Student: A tyrosine sits on one strand of this site, near a loop with two consecutive prolines. The target is a DUF4397 domain-containing protein from Bacteroidales, and the binder is a nanobody.

Target sequence: MRTFLKIGLCLLLAAGFFACEKDETPTTGRVKVSCKSSDGLKSFIIYTDVEPPKNIIYTKENPQDNFSVDFNPGNYIYTFVKSSGTSSGLEMFQIRAGRTTKISYNNGSPTIDY

Starting nanobody: QVQLQESGGGLVQAGGSLRLSCAASGSTISDNLMTWYRQAPGKQREWVATMFPGGKLRYASSVEGRFTLSRDNAKNTVYLQMNSLKPEDTAVYYCNLNTITGDYWGQGTQVTVSS

Predicted starting complex, target first:
Amino acid sequence: MRTFLKIGLCLLLAAGFFACEKDETPTTGRVKVSCKSSDGLKSFIIYTDVEPPKNIIYTKENPQDNFSVDFNPGNYIYTFVKSSGTSSGLEMFQIRAGRTTKISYNNGSPTIDY
Amino acid sequence: QVQLQESGGGLVQAGGSLRLSCAASGSTISDNLMTWYRQAPGKQREWVATMFPGGKLRYASSVEGRFTLSRDNAKNTVYLQMNSLKPEDTAVYYCNLNTITGDYWGQGTQVTVSS
């Protein structure tokens, strides 16, 4: 399974571990995606929310189970693509710092929970 | 290496039709964003239409109802059917493939619509 992503990183170093733990202000948010192998998914794709969409920023190939990824806060578009080549449509969602947005494939009727 | 080849441009009378093709190698069109742009002399490049992974389509308002995107996955090719052509559609038309790893551009095909 292949994943391409852009991430912010908090690097833990043995000498500096208290400094990293003291930074309790999150700079990214999380999206958790619920799906399963029986859903027949070819990919899950995130785009920046601009008109027209210009950039793929994340692709999860052949998602077989639940996964998560962190992004900068902002507005995005997702789509699920089935192995048949059809898609769930282009759906807007928001990432908020320190929060988790939940996207569920839900048997072909994707839902979002903030 | 990703390569795109545009074809189908030419000279046509106003009210006529042309079909542009964009054939890709080295990457799968249906997994990525495929976009047509156009650029008339002295003007900035203008978005025309986009096909998303999974086949959803978006069109610029200036061409909606007249232009239609389609694809042939077996040939890894996207088509732009351009109907009811106007002189203001005169431009070099470029296809673009946006992937997680980068953007790729064709060399362009000239469309000229005479009045």
């Amino acid at each position: 399974m292949r994943t391409f992503l852009k991430i912010g990183l908090c690097l833990l170093l043995a000498a500096g571990f208290f400094a990293c733990e003291k930074d309790e202000t999150p700079t990214t948010g999380r999206v958790k995606v619920s799906c399963k192998s029986s859903d027949g998914l070819k990919s899950f794709i995130i785009y920046t929310d601009v008109e027209p969409p210009k950039n793929i920023i994340y692709t999860k190939e052949n998602p077989q189970d639940n996964f998560s990824v962190d992004f900068n806060p902002g507005n995005y578009i997702y789509t699920f693509v089935k192995s048949s080549g059809t898609s769930s449509g282009l759906e807007m969602f928001q990432i908020r710092a320190g929060r988790t947005t939940k996207i569920s494939y839900n048997n072909g009727s994707p839902t979002i929970d903030y | 290496q990703v390569q795109l080849q545009e074809s189908g441009g030419g000279l046509v009378q106003a009210g006529g039709s042309l079909r542009l093709s964009c054939a890709a190698s080295g990457s799968t069109i249906s997994d990525n964003l495929m976009t047509w742009y156009r650029q008339a002399p002295g003007k900035q490049r203008e978005w025309v239409a986009t096909m998303f992974p999974g086949g959803k389509l978006r069109y610029a308002s200036s061409v909606e109802g007249r232009f239609t995107l389609s694809r042939d996955n077996a040939k890894n090719t996207v088509y732009l059917q351009m109907n009811s052509l106007k002189p203001e559609d005169t431009a070099v038309y470029y296809c673009n493939l946006n992937t997680i790893t980068g953007d790729y551009w064709g060399q362009g095909t000239q469309v000229t619509v005479s009045s």

How should I read the results?

Tutor: Every structure and outcome here comes from a computational prediction, and nothing is measured in an experiment. Numbering runs sequentially along each chain, without an antibody scheme, which makes that tyrosine target Tyr47. Each round alters the nanobody and is compared with the working design, the best so far.

Student: What comes of Leu33 to Ile in CDR1 with Ile100 to Leu in CDR3?

Tutor: The pair is predicted to improve binding and enters the working design. Position 33 still rests against target Tyr47 and Lys54 through Ile56, and position 100 against target Ile56 through Tyr58. The altered branching may fit better, but neither substitution can be credited alone.

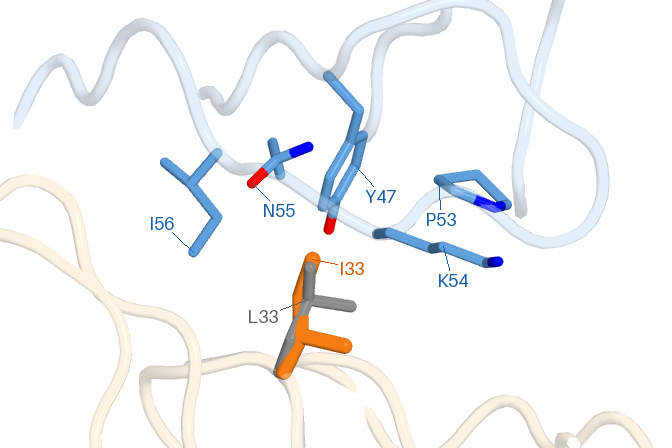
Leu33 to Ile beside target Tyr47 and Pro53 through Ile56, with the old side chain gray, the new one orange and target residues blue. In every panel, a dashed line is a polar contact in that particular model; only those that persist from model to model count as bonds in the text.

Student: And Thr99 to Asp in CDR3?

Tutor: It is predicted to be deleterious. Either residue only grazes target Ile56, but neighboring binder Asn98 loses its packing against target Asn55, so the cost may be indirect.

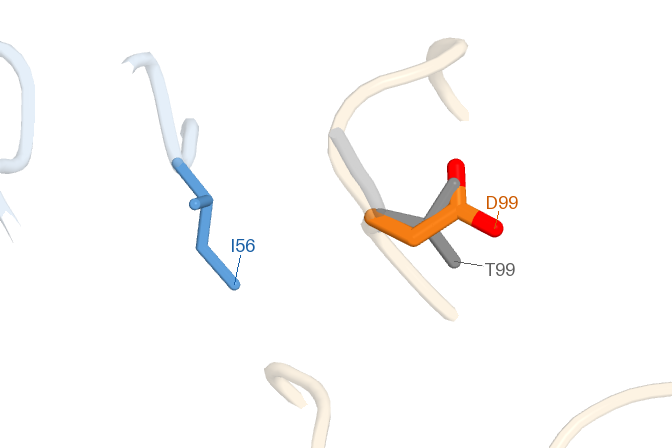
Thr99 to Asp near target Ile56.

Student: What about Lys56 to Ile in CDR2?

Tutor: This is predicted to be beneficial and is kept. Lysine contacts target Gly89, whereas isoleucine also reaches Ser87 and Leu90. A branched, nonpolar side chain probably covers this uncharged loop better than a flexible, charged one.

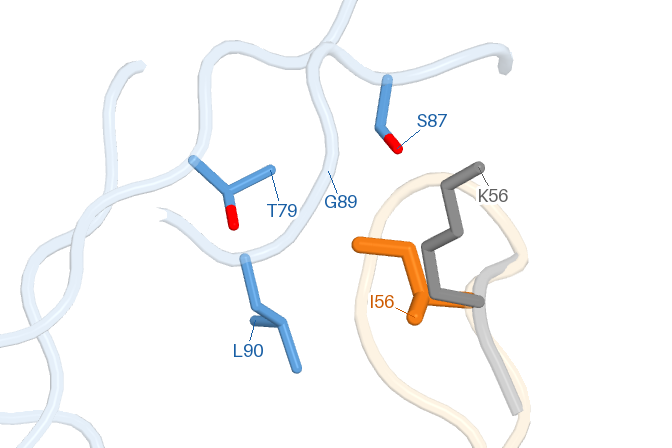
Lys56 to Ile beside target Ser87, Gly89 and Leu90.

Student: How do Gly54 to Tyr and Gly55 to Tyr fare together?

Tutor: They are predicted to impair binding severely. Both CDR2 glycines lie lightly against target Gly85, and binder Gly54 also brushes target Val81, Thr86 and Ser87. With two tyrosines the nanobody cannot be placed reliably, perhaps because the loop lacks room or needs glycine's backbone freedom.

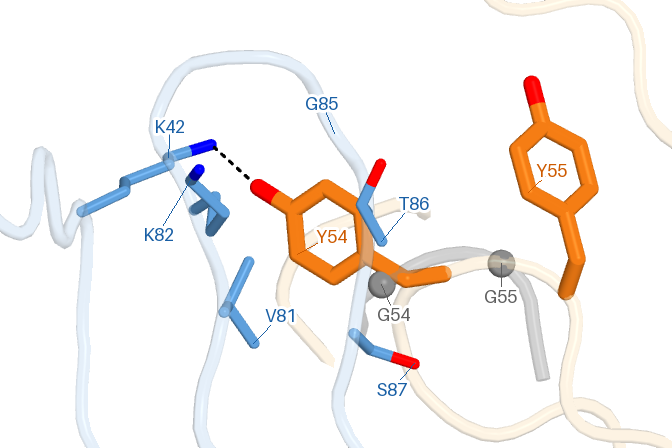
Gly54 to Tyr and Gly55 to Tyr near target Val81 and Gly85 through Ser87.

Student: What does Asn98 to Glu do in CDR3?

Tutor: It is predicted to be strongly deleterious. Asparagine hydrogen-bonds to target Asn55 and to the backbone of target Lys54 and Ile56. Glutamate trades that network for a salt bridge with Lys54. An amide both donates and accepts hydrogen bonds, while a carboxylate only accepts, which probably suits this backbone poorly.

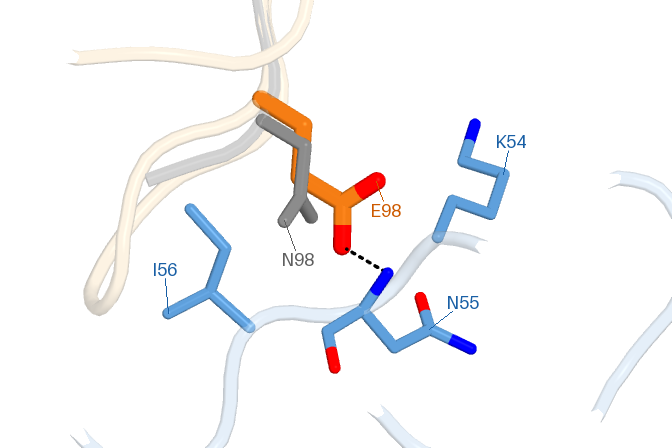
Asn98 to Glu beside target Lys54, Asn55 and Ile56.

Student: And Asn98 to Gln with Leu100 to Val?

Tutor: Together they are predicted to impair binding greatly. Glutamine touches target Asn55 but loses the hydrogen bonds, perhaps because its amide sits one carbon farther out. The shorter valine keeps target Ile56 but loses Ile57 and Tyr58. Either loss could matter.

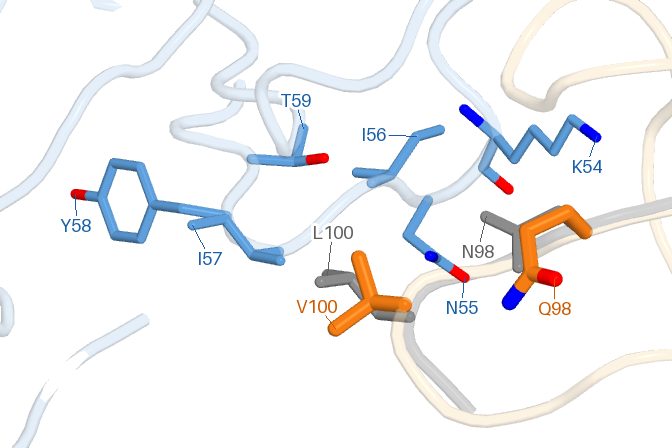
Asn98 to Gln and Leu100 to Val along target Lys54 through Thr59.

Student: What happens with binder Pro53 to His in CDR2?

Tutor: A strongly deleterious effect is predicted. Histidine keeps proline's contact with target Ile45, adds Ile56 and hydrogen-bonds to Tyr47. However, binder Ile33 loses target Asn55, and binder Leu100 loses target Tyr58. The larger ring may gain its contacts at the other loops' expense.

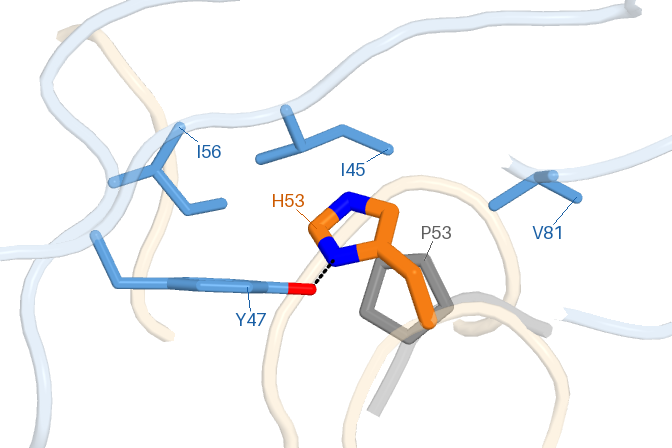
Pro53 to His beside target Ile45, Tyr47 and Ile56.

Student: How about Asn32 to Ser in CDR1 with Gly54 to Phe?

Tutor: That combination is predicted to impair binding sharply. Binder Asn32 only skims target Ile56, and the variant has no dependable placement to interpret. Crowding at position 54 is plausible, but the serine cannot be cleared.

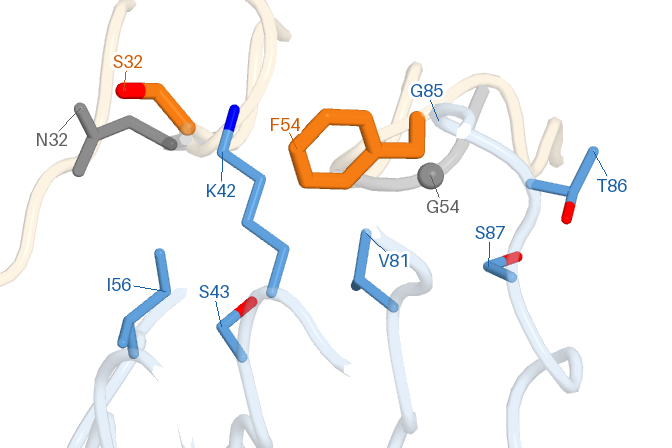
Asn32 to Ser and Gly54 to Phe near target Ile56, Val81 and Ser87.

Student: And Asp31 to Gln in CDR1 with Gly54 to Arg?

Tutor: They are predicted to be highly deleterious, and the binding arrangement becomes uncertain. Glutamine lacks the charge that pairs binder Asp31 with target Lys42, while arginine adds a long side chain where there was none. Both could contribute.

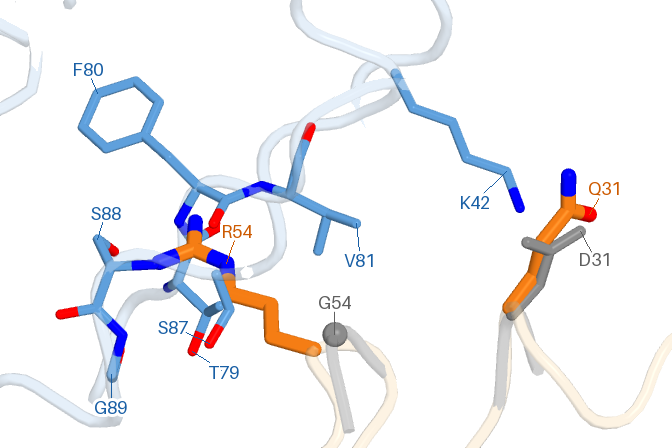
Asp31 to Gln and Gly54 to Arg, laid onto the earlier pose near target Lys42, Val81 and Ser87.

Student: What follows from binder Ile56 to Arg with Leu100 to Ser?

Tutor: Binding is predicted to be greatly impaired, with no trustworthy complex. Polar side chains replace the nonpolar ones covering the target's Leu90 loop and its Ile56 to Tyr58 strand, plausibly weakening two patches at once.

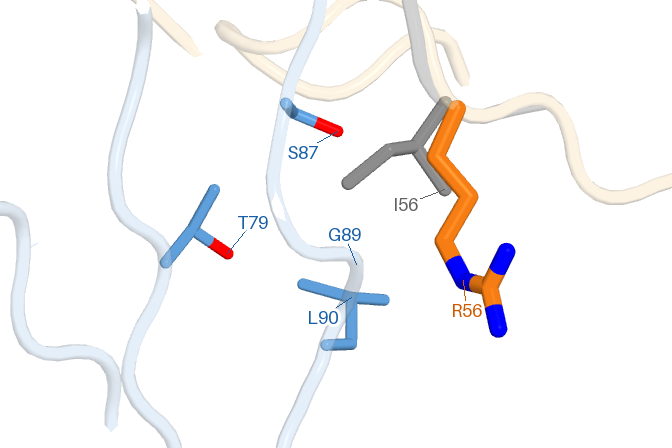
Ile56 to Arg, laid onto the earlier pose near target Ser87, Gly89 and Leu90.

Student: What about Asp31 to Phe alone?

Tutor: It is predicted to be deleterious. The ring lies against target Lys42 and Val81, but the salt bridge to Lys42 is gone. Added packing apparently does not repay the lost charge pair.

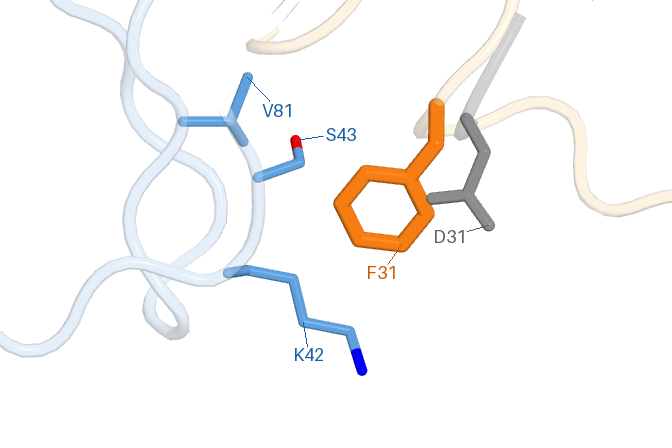
Asp31 to Phe beside target Lys42 and Val81.

Student: And Gly54 to Ser with binder Ile56 to Phe?

Tutor: These are predicted to impair binding severely. No reliable arrangement emerges, so contacts cannot explain why. Even serine may be too much at position 54, or phenylalanine may fit the target's Leu90 loop less well than isoleucine.

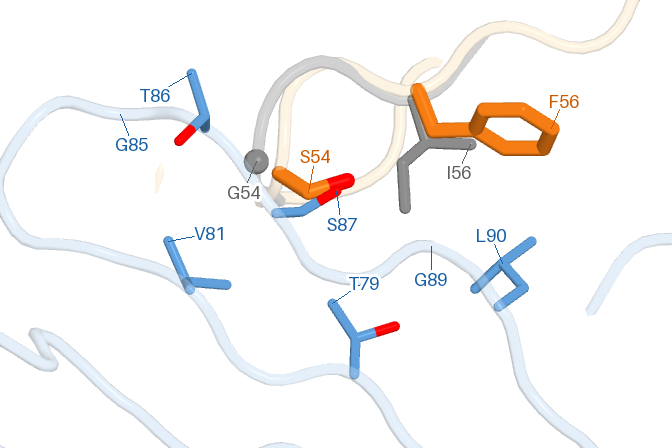
Gly54 to Ser and Ile56 to Phe, laid onto the earlier pose near target Val81, Ser87 and Leu90.

Student: What do Asp31 to Thr and, in CDR2, Arg58 to Asn do?

Tutor: The pair is predicted to be strongly deleterious. Threonine gives up the salt bridge to target Lys42, and asparagine loses arginine's faint contacts with target Glu51, Pro52 and Leu90. The nanobody shifts, and its Asn98 loses the hydrogen bond to the target's Lys54 backbone.

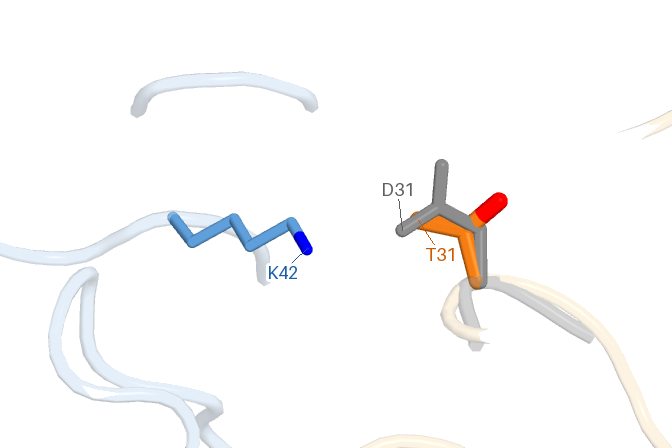
Asp31 to Thr near target Lys42.

Student: How does Phe52 to Leu in CDR2 fare?

Tutor: It is predicted to improve binding and joins the working design. Leucine keeps target Pro53 and Leu90 while letting go of Tyr47 and Pro52. Meanwhile, binder Ile33 reaches target Pro53, binder Thr50 meets target Pro52, and binder Gly54 forms a backbone-to-backbone hydrogen bond with target Ser87. The smaller side chain seems to let its neighbors settle closer.

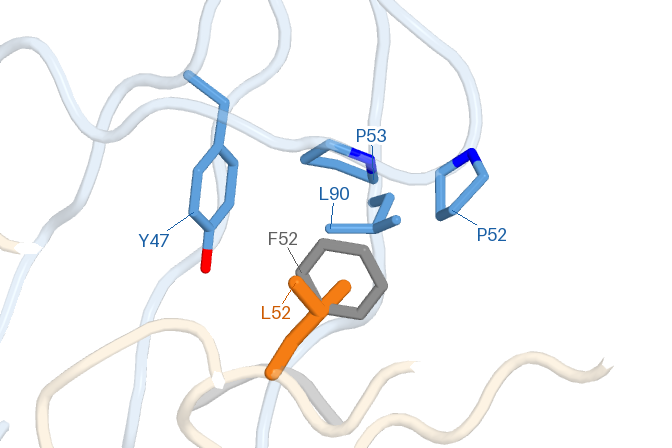
Phe52 to Leu among target Tyr47, Pro52, Pro53 and Leu90.

Student: And binder Pro53 to Glu with Gly55 to Tyr?

Tutor: A deleterious effect is predicted. Glutamate keeps target Ile45, adds Val81 and forms a salt bridge with Lys42, while tyrosine, like glycine, hardly meets target Gly85. The bond between binder Gly54 and target Ser87 disappears. Still, a complex is modelled with Tyr55, which suggests that position 54 is the bigger problem in the double tyrosine variant.

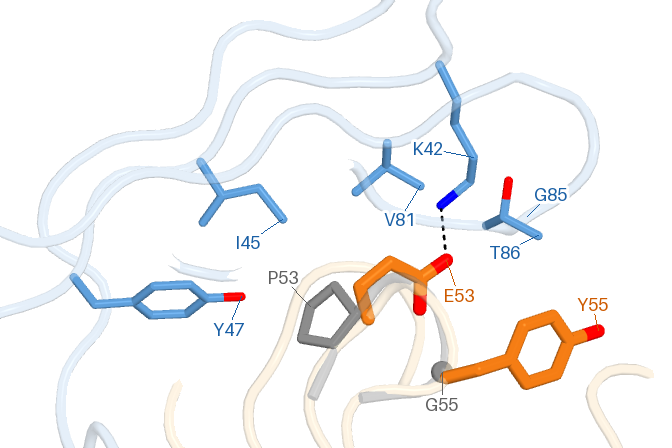
Pro53 to Glu and Gly55 to Tyr near target Lys42, Ile45, Val81 and Gly85.

Student: What about binder Pro53 to Leu with Asn98 to Lys?

Tutor: They are predicted to impair binding greatly, leaving the placement unresolved. Lysine is unlikely to reproduce asparagine's hydrogen bonds and may repel target Lys54, while leucine removes proline's backbone constraint beside target Ile45. Their effects cannot be separated.

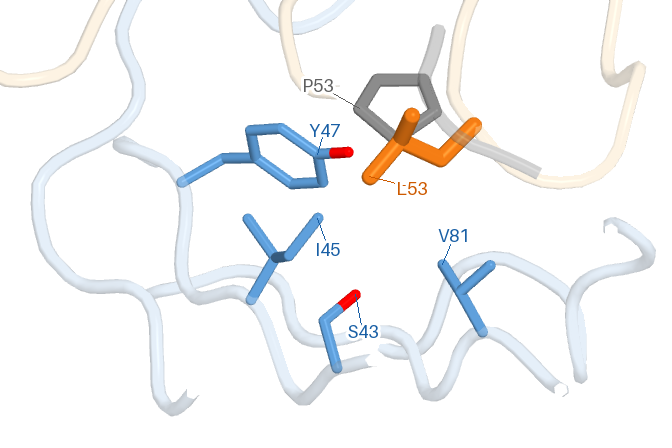
Pro53 to Leu, laid onto the earlier pose near target Ile45, Tyr47 and Val81.

Student: And binder Pro53 to Val by itself?

Tutor: This is predicted to be deleterious. Valine retains target Ile45 and adds a backbone hydrogen bond to target Tyr47, yet binder Ile33 and Asn98 lose packing against target Pro53 and Lys54, respectively. Proline's value may lie in shaping the loop.

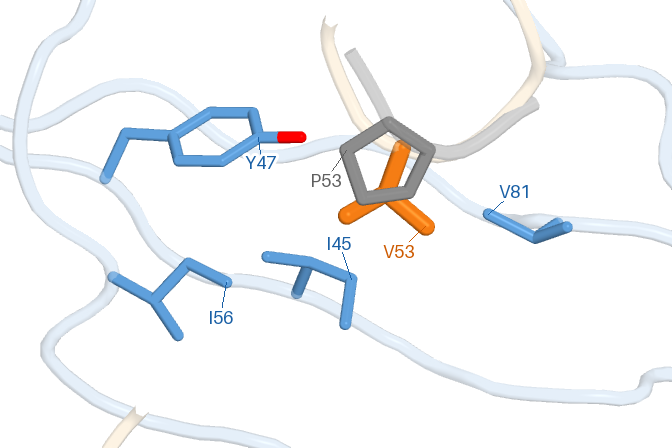
Pro53 to Val beside target Ile45 and Tyr47.

Student: What does Ile33 to Thr do?

Tutor: It is predicted to impair binding severely. Isoleucine spans target Tyr47 and Pro53 through Ile56, but the smaller, polar threonine keeps only Lys54. Binder Asn98 also loses hydrogen bonds to target Lys54 and Asn55, suggesting that nonpolar bulk at position 33 supports that network.

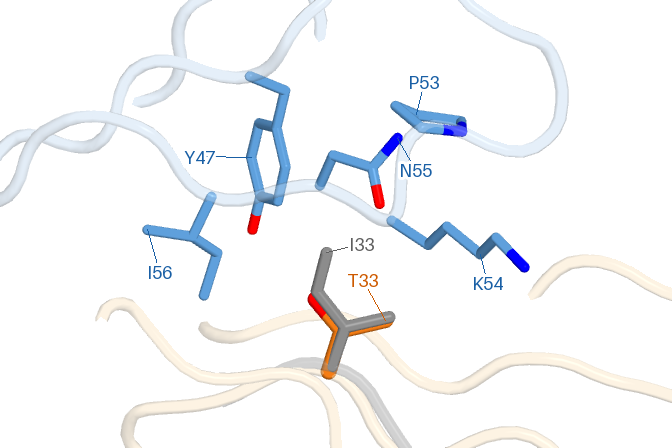
Ile33 to Thr beside target Tyr47 and Pro53 through Ile56.

Student: And Leu52 to Tyr?

Tutor: Tyrosine is predicted to be deleterious. It keeps leucine's contacts, reaches target Tyr47 and hydrogen-bonds to the backbone of target Pro53. However, the contacts that binder Ile33, Thr50 and Gly54 gain with leucine all vanish. Like phenylalanine, it may hold its neighbors away from the target.

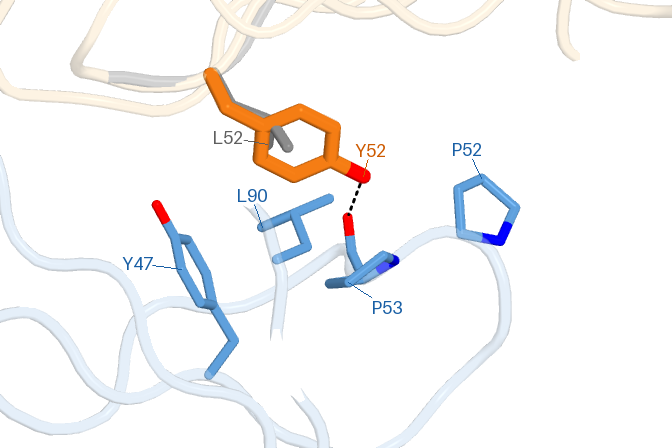
Leu52 to Tyr beside target Tyr47, Pro53 and Leu90.

Student: Which design comes out best overall?

Tutor: The one combining Leu33 to Ile, Phe52 to Leu, Lys56 to Ile and Ile100 to Leu. Together these are predicted to improve binding greatly over the start, and the interface is modelled with confidence.

Final nanobody: QVQLQESGGGLVQAGGSLRLSCAASGSTISDNIMTWYRQAPGKQREWVATMLPGGILRYASSVEGRFTLSRDNAKNTVYLQMNSLKPEDTAVYYCNLNTLTGDYWGQGTQVTVSS

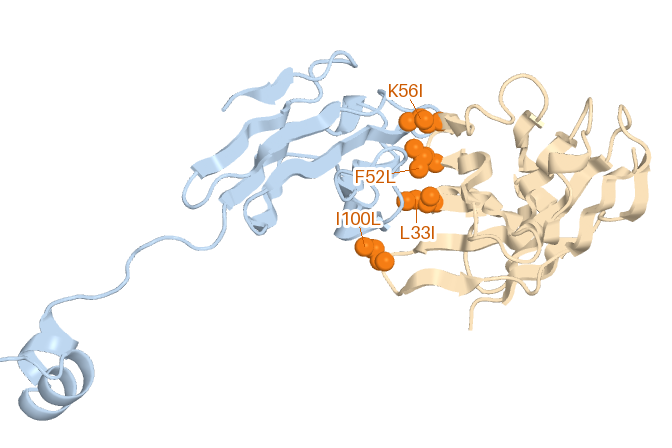
The final complex, with the target pale blue, the binder pale orange and side chains that differ from the start as orange spheres.

Student: So what does this target want from a binder?

Tutor: The predictions favor Asn98 for hydrogen bonding along the target's Lys54 to Ile56 stretch, flanked by nonpolar binder Ile33 and Leu100. In CDR2 they favor aliphatic Leu52 and Ile56 against target Leu90, with proline at 53 and probably glycine at 54, although that glycine is only ever replaced alongside another residue. Binder Asp31 supplies a negative charge for target Lys42. In the final model, binder Arg58 also pairs with target Glu51 and joins binder Trp47 and Thr50 around target Pro52.

On the binder, the predictions argue against aromatic rings at 52, a small polar residue at 33, aspartate at 99, loss of the charge at 31, and replacement of Pro53, Gly54 or Asn98. They also caution against adding contacts at one position when others lose theirs.